The target was a B5 domain-containing protein from Bacteroidota: MVEVFKTNVNRREHAHMFLTQMHRIYADYKANFDLEDCDRILRVECISGTVNPSTVINLLKKSGFEGEVLTDDVIIPKYRPDQCQHLSSPFAI

The starting binder was an antibody Fv: VH: EVQLVQSGAEVKKPGSSVKVSCKASGGSFSSYAYSWVRQAPGQGLEWMGVIVLIWDYTNYAQKFQGRVTITADESTSTAYMELSSLRSEDTAVYYCARNPNPLSVGGGFDYWGQGTLVTVSS VL: NFMLTQPHSVSESPGKTVTISCTRSSGKIGDYSVQWYQQRPGSAPTTVIYDDNKRPSGVPDRFSGSIDSSSNSASLTISGLKTEDEADYYCQSTDERTLNGVFGGGTKLTVL

The two are predicted to dock like this:
């Protein structure tokens, strides 16, 4: 029940405030950012059910940021070391 | 052109309240955060609080908690700061300021109002 | 809240360069954006630097901002000093715990 998003949130200040607002609005959502990841990963879990990805993406847009769901794609054998390499979902399967 | 136009100077007695307005023009009012900052005579800038319209969020400095209320009226594009239980040390110029990033709630202002002098004297 | 410490005053001659420091007492300077505001006597503040090192439109490129993580400080640098730069300068950032804005004590710049 964890959804993973790539974002363009790049500063701890903004991540902290976004998580604060999301928790105020959706008390059952737990989330964290990995800003060290080149995709600026946001992980969201709903304790009482499933995460609505559109809700999270819309909150990012209201804040002037962008986000998209990381999909359960197979890692392509053509490795490109100059690009961000992140598993599409650590919780796929 | 973006402008923040504040209400005029006020003279108040101790124990009363003041409500300062800040009318925004240019741009979408609800897309921004609006902060209030004051400056006592000969002193530095002091952050009072913020309203973030898209989040329906307010936050106040602890020093003013319980005495300050920051509100906004989207229909008139106007932010307000009300300070109650006024004391002589509340004599200051009160500024509104706009932040274009609604997640930078502590600062990052692109425009400032002209200031409103509030004098508290018996 | 944390403190932002600035020198009380600095002075320098026209055409020279001045640097105003802003040291953060707790938390990492790089985690929260630093702003610099200019206030001429009798006027409202204006923003000369935001988001550590960015200039608003209309601010000359002789104003620059920087962050030094090792000293946990920010700096405003003004090159090619002009007499019109004589003003009070405030740094500002955000407290991690309270999310309050915090201003430095201000620095009076005199151009002699």
């Amino acid at each position: 029940m964890v959804e993973v998003f790539k974002t363009n949130v790049n500063r701890r200040e903004h991540a902290h405030m976004f998580l604060t607002q999301m928790h105020r609005i959706y008390a059952d959502y737990k989330a964290n950012f990995d800003l060290e990841d080149c995709d600026r990963i946001l992980r969201v879990e709903c304790i009482s059910g499933t995460v609505n990805p559109s809700t999270v993406i819309n909150l990012l847009k209201k804040s002037g940021f962008e986000g998209e769901v990381l999909t359960d794609d197979v890692i392509i054998p053509k490795y490109r070391p100059d690009q961000c390499q992140h598993l599409s979902s650590p919780f796929a399967i | 052109e973006v402008q923040l136009v504040q209400s005029g100077a006020e003279v108040k007695k101790p124990g009363s309240s003041v409500k300062v307005s800040c009318k925004a023009s240019g741009g979408s009012f609800s897309s921004y955060a609006y902060s209030w900052v004051r400056q006592a005579p000969g002193q530095g800038l002091e952050w009072m609080g913020v309203i973030v319209l898209i989040w329906d969020y307010t936050n106040y400095a602890q020093k003013f908690q319980g005495r300050v209320t920051i509100t906004a009226d989207e229909s008139t594009s106007t932010a307000y700061m009300e300070l109650s239980s006024l004391r002589s040390e509340d004599t200051a110029v009160y500024y509104c300021a706009r932040n274009p990033n609604p997640l930078s709630v502590g600062g990052g202002f692109d425009y400032w109002g002209q200031g409103t002098l509030v004098t508290v004297s018996s | 809240n944390f403190m932002l410490t600035q020198p009380h005053s600095v002075s320098e001659s026209p055409g020279k360069t001045v640097t105003i420091s802003c040291t953060r007492s707790s938390g990492k300077i790089g985690d929260y954006s630093v702003q610099w505001y200019q206030q001429r006597p009798g006027s409202a503040p204006t923003t000369v630097i935001y988001d550590d090192n960015k200039r608003p439109s209309g601010v000359p490129d002789r104003f620059s901002g920087s962050i030094d993580s090792s000293s946990n400080s920010a700096s405003l640098t003004i090159s090619g000093l002009k007499t019109e730069d004589e003003a009070d300068y405030y740094c500002q950032s955000t407290d991690e715990r309270t999310l309050n804005g915090v201003f430095g004590g201000g620095t009076k710049l005199t151009v002699l």

The site was mostly helical, with a charged end (target R11, R12, E13) facing the light chain and a more hydrophobic surface (target M17, F18, L59, F65) facing the heavy chain. Numbering runs sequentially along each chain, and residues not marked heavy or light are the target's. All structures and binding outcomes were model predictions, and experiments might disagree.

## Mutant 1

The heavy mutations were D to G at position 56, Y to F at 57 and S to K at 104. Originally, these residues respectively made a backbone hydrogen bond to R24, lay against M17, Q21 and R24, and hydrogen-bonded to H14. Predicted binding was weaker than for the starting design, which remained the incumbent. Heavy K104 touched H14 without bonding, and light D51 lost its salt bridge to R11. Lysine may have suited this arginine-bearing region poorly.

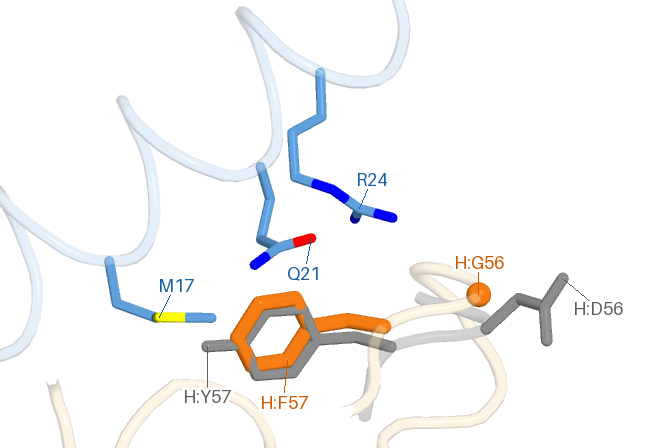
Heavy Y to F at 57 and D to G at 56 (old gray, new orange), with target M17, Q21 and R24 (blue). In every panel, a dashed line is a polar contact in that particular model; only those that persist from model to model count as bonds in the text.

## Mutant 2

The heavy chain changed L to F at position 103, S to A at 104, V to P at 105 and F to L at 109. Heavy L103 had nestled among H14, M17, F18, S63 and F65; heavy S104 met H14, heavy V105 met M17, and heavy F109 had no lasting contact. This mutant was predicted to bind far worse. It could not be placed reliably, perhaps because phenylalanine overfilled the leucine's space.

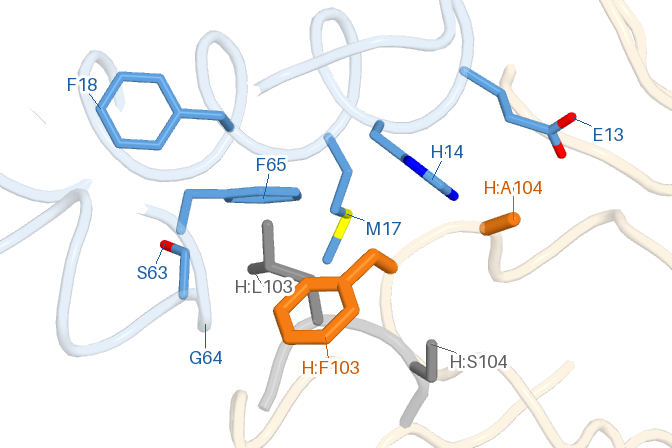
Heavy L to F at 103 and S to A at 104, with target H14, M17, F18 and F65.

## Mutant 3

Heavy W to Q at position 55 and L to T at 103 accompanied light G to E at 30 and Y to R at 32. Heavy W55 had covered F18, Q21, I25 and L59, sharing F18 with heavy L103, while the light pair reached R11, E13 and H16. Predicted binding was much weaker. No dependable arrangement emerged, plausibly because smaller polar residues replaced two hydrophobic anchors.

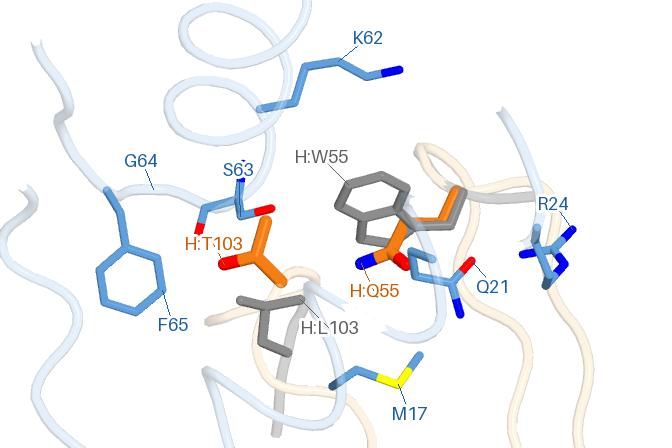
Heavy W to Q at 55 and L to T at 103, overlaid on the earlier pose beside target M17, Q21 and F65.

## Mutant 4

The light chain changed Y to N at position 32 and E to D at 96. The tyrosine had touched E13 and hydrogen-bonded to H16; the glutamate paired with R12 and made a backbone bond to H16. The mutant was predicted to bind better and became the incumbent. Light N32 bonded to the E13 backbone, light D96 kept its partners and added E13, and light T94 gained a hydrogen bond to E13. Shorter side chains probably let the loops settle around that residue.

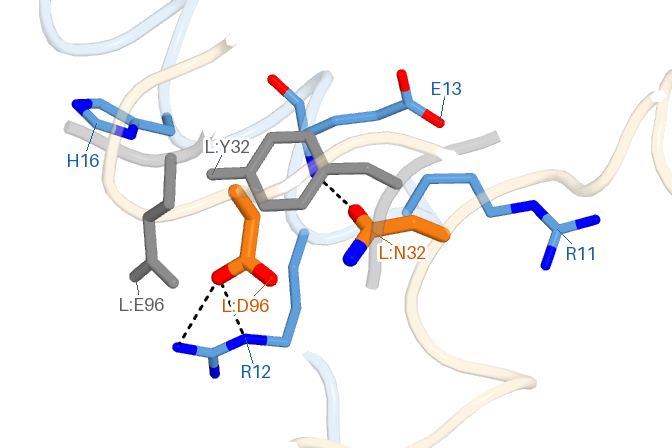
Light Y to N at 32 and E to D at 96, with target R12, E13 and H16.

## Mutant 5

Heavy S to G at position 104 and light D to L at 51 replaced a hydrogen-bond partner of H14 and a salt-bridge partner of R11. Predicted binding was weaker. The glycine made no stable contact, and the leucine only grazed R11 and E13. The lost charge pairing was a likely cause.

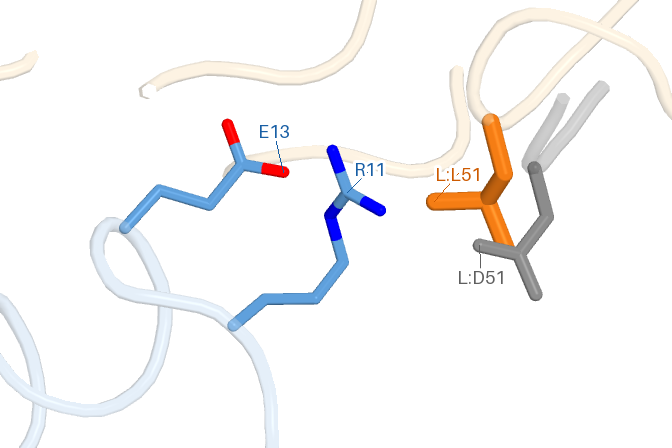
Light D to L at 51, with target R11 and E13.

## Mutant 6

Heavy W to T at position 55 joined light G to L at 30 and S to H at 33. In the incumbent, the tryptophan spanned M17, Q21, L59, K62 and S63, the glycine bonded to R11, and the serine to E13. The combination was predicted to bind far worse. Heavy T55 reached only Q21, light H33 kept only a backbone bond to E13 while touching R11, and light D51 lost its salt bridge. Each loss may have contributed.

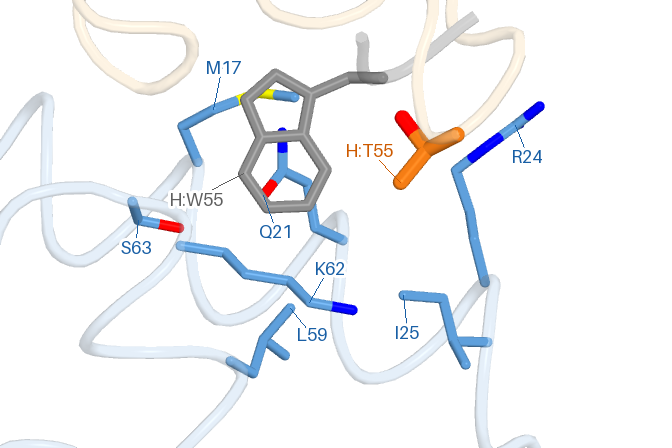
Heavy W to T at 55, with target M17, Q21 and L59.

## Mutant 7

The heavy mutations were W to F at position 55, S to A at 104 and V to P at 105, altering the broad tryptophan contact, the H14 hydrogen bond and an M17 contact. Predicted binding was essentially unchanged, so the incumbent stayed. Heavy F55 retained M17, Q21 and the backbone bond to R24. New packing by heavy V52 on M17 and heavy I54 on K62 may have offset the smaller ring.

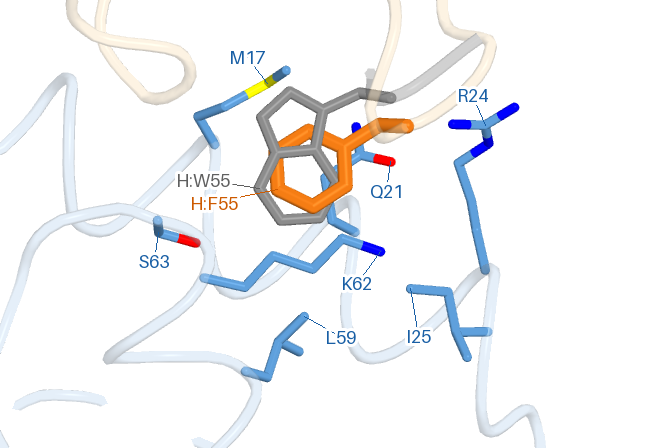
Heavy W to F at 55, with target M17, Q21 and R24.

## Mutant 8

Heavy V to P at position 105 came with light G to E at 30, D to Y at 31 and D to E at 96. The valine had touched M17, the glycine R11, and both aspartates R12. This mutant was predicted to bind worse. Light Y31 hydrogen-bonded to R12, but light E96 lacked the R12 salt bridge and E13 contact, suggesting a poorer fit at the charged end.

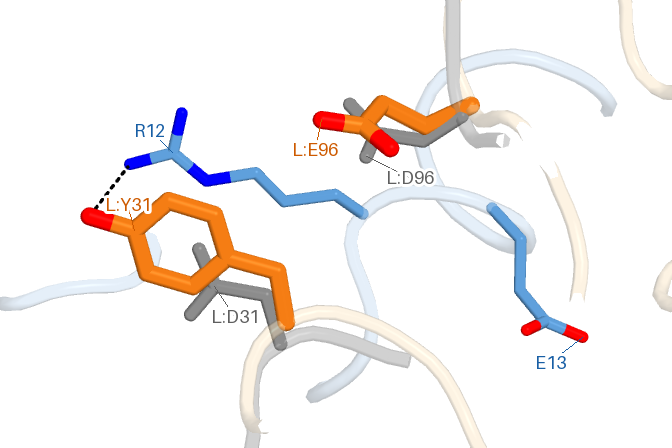
Light D to E at 96 and D to Y at 31, with target R12 and E13.

## Mutant 9

The heavy chain changed W to F at position 55, S to A at 104 and V to A at 105, residues whose partners included Q21, H14 and M17, respectively. Predicted binding was stronger, and all three were carried forward. Heavy F55 lay against Q21, heavy A104 brushed H14, and heavy A105 kept M17. Only heavy position 105 differed from mutant 7, so alanine was preferred to proline there, possibly because it left the backbone less constrained.

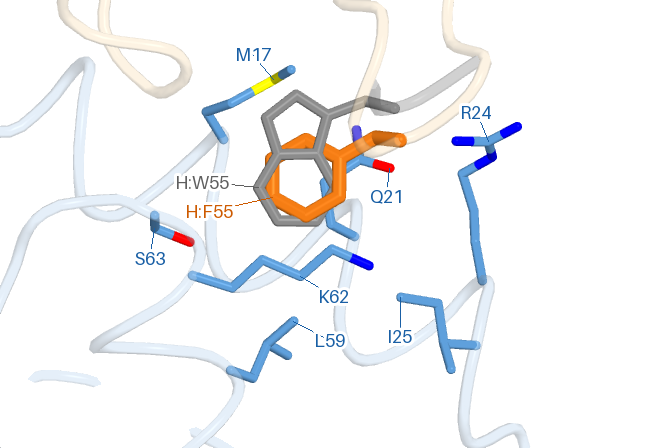
Heavy W to F at 55, with target Q21, R24 and L59.

## Mutant 10

Heavy S to N at position 31 and Y to F at 34 altered residues without persistent target contacts. Predicted binding stayed about level, and the incumbent was retained. Neither replacement engaged the target, which probably explained the indifference.

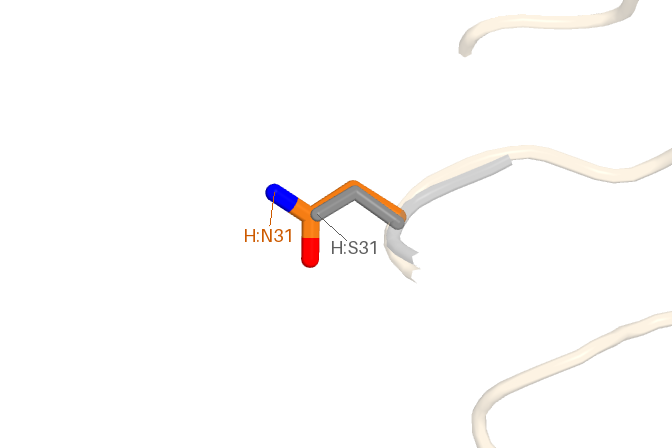
Heavy S to N at 31, with no target residue close enough to draw.

## Mutant 11

The heavy mutations were Y to F at position 57, N to D at 101, P to D at 102 and L to Q at 103. The tyrosine had lain across M17, Q21 and R24, while the other three together covered H14, M17, F18, S63 and F65. Predicted binding was far weaker. Heavy F57 kept its contacts, but both aspartates disengaged and heavy Q103 merely skimmed H14 and S63. The loop had probably become too polar for this patch.

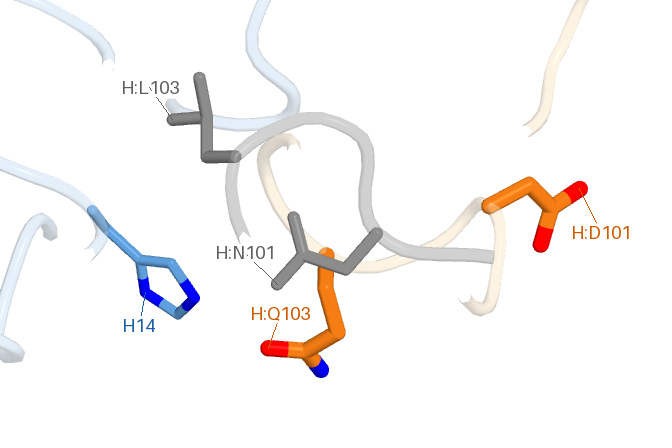
Heavy L to Q at 103 and N to D at 101 near target H14, with the old binder overlaid on the new pose.

## Mutant 12

Heavy F to N at position 55 accompanied light D to Q at 52 and L to N at 99. The phenylalanine had met Q21, the aspartate paired with R11, and the leucine rested on E13, H16 and M17. The mutant was predicted to bind much worse. Its placement was uncertain, though losing two nonpolar side chains and a charge was a plausible cause.

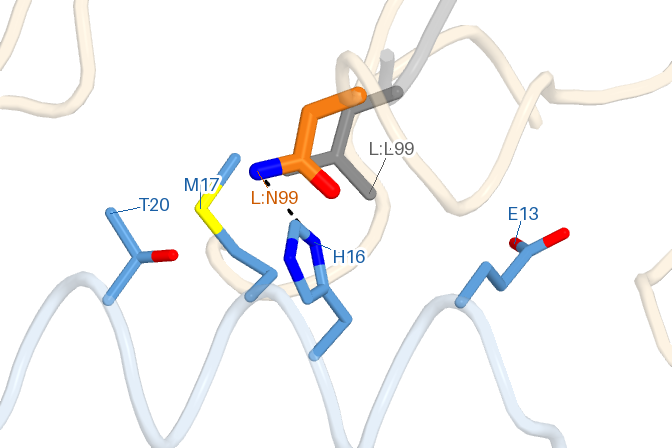
Light L to N at 99, with target E13, H16 and M17.

## Mutant 13

Heavy I to V at position 54 and N to Q at 101 joined light D to E at 96 and R to E at 97. The old residues had respectively touched K62, bonded to H14, paired with R12 and grazed H16. Predicted binding hardly moved, leaving the incumbent in place. Heavy Q101 lay against H14 and F65, and light E96 kept the salt bridge this time. Largely preserved contacts probably accounted for the tie.

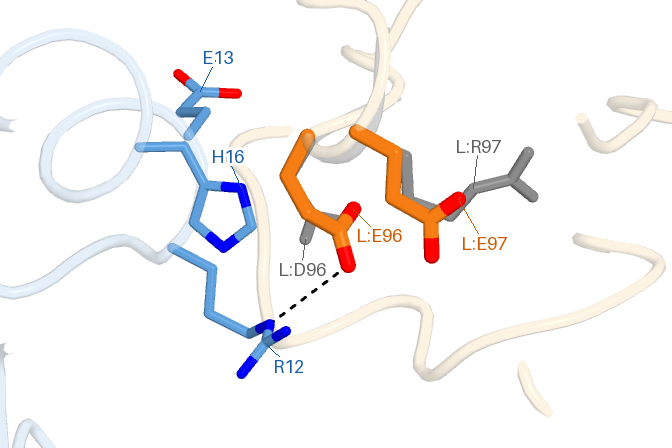
Light D to E at 96 and R to E at 97, with target R12, E13 and H16.

## Mutant 14

The heavy chain changed Y to K at position 32, L to I at 53, I to V at 54 and P to I at 100. Only heavy I54 had consistently touched the target, at K62. Predicted to bind better, this mutant became the incumbent. Heavy V54 still touched K62 without the backbone bond, and heavy F55 gained L59, K62 and S63. The other replacements made no lasting contact, so the benefit may have come indirectly through loop shape.

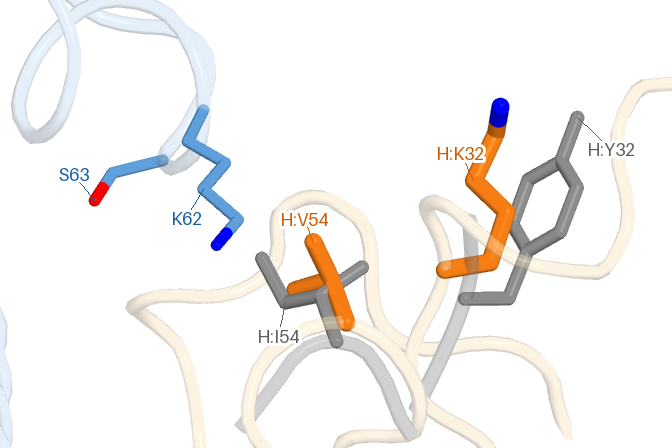
Heavy I to V at 54 and Y to K at 32, with target K62 and S63.

## Mutant 15

Heavy P to S at position 102 and L to V at 103 came with light T to N at 94. The proline had touched S63, the leucine filled the patch around F18, and the threonine bonded to E13. Predicted binding was far weaker. Heavy S102 disengaged, heavy V103 reached only S63, and light N94 scarcely met E13. Valine was probably too short, although its effect was not isolated.

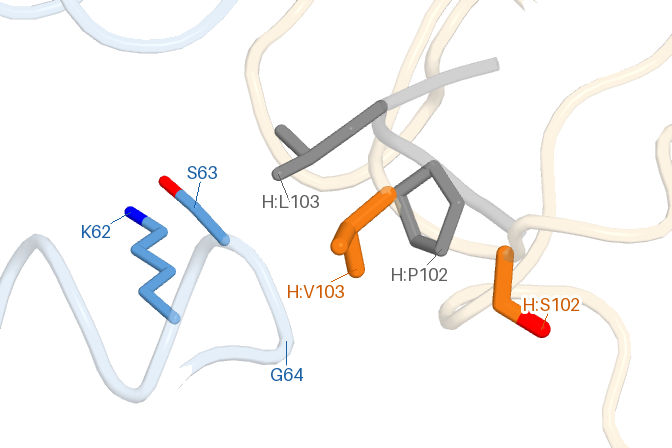
Heavy L to V at 103 and P to S at 102 near target K62, S63 and G64, with the old binder overlaid on the new pose.

## Final design and target preferences

Mutant 14 was the best design, predicted to bind far better than the start: VH: EVQLVQSGAEVKKPGSSVKVSCKASGGSFSSKAYSWVRQAPGQGLEWMGVIVIVFDYTNYAQKFQGRVTITADESTSTAYMELSSLRSEDTAVYYCARNINPLAAGGGFDYWGQGTLVTVSS VL: NFMLTQPHSVSESPGKTVTISCTRSSGKIGDNSVQWYQQRPGSAPTTVIYDDNKRPSGVPDRFSGSIDSSSNSASLTISGLKTEDEADYYCQSTDDRTLNGVFGGGTKLTVL

It carried light N32 and light D96 from mutant 4, the three heavy mutations of mutant 9, and its own four.

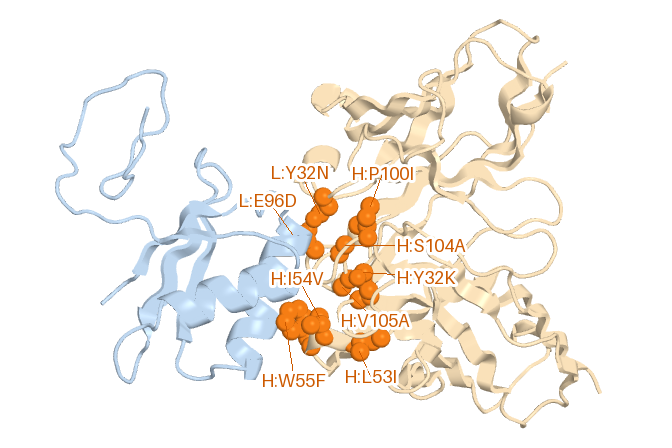
The final complex, with the target pale blue, the binder pale orange and side chains differing from the start as orange spheres.

On the hydrophobic surface, the predictions favored leucine at heavy 103 and an aromatic ring at heavy 55, supported by heavy Y57 and heavy P102. Every mutant that replaced that leucine or removed that ring was predicted to bind far worse, though always alongside other mutations. The hydrogen bond from heavy 104 to H14 appeared dispensable.

At the charged end, they favored acidic side chains at light 51 and 52 for R11 and at light 31 and 96 for R12. Small polar residues at light 32, 33 and 94 bonded to E13, with light L99 packed alongside. The predictions argued against breaking those salt bridges, placing proline at heavy 105, or turning the hydrophobic anchors polar.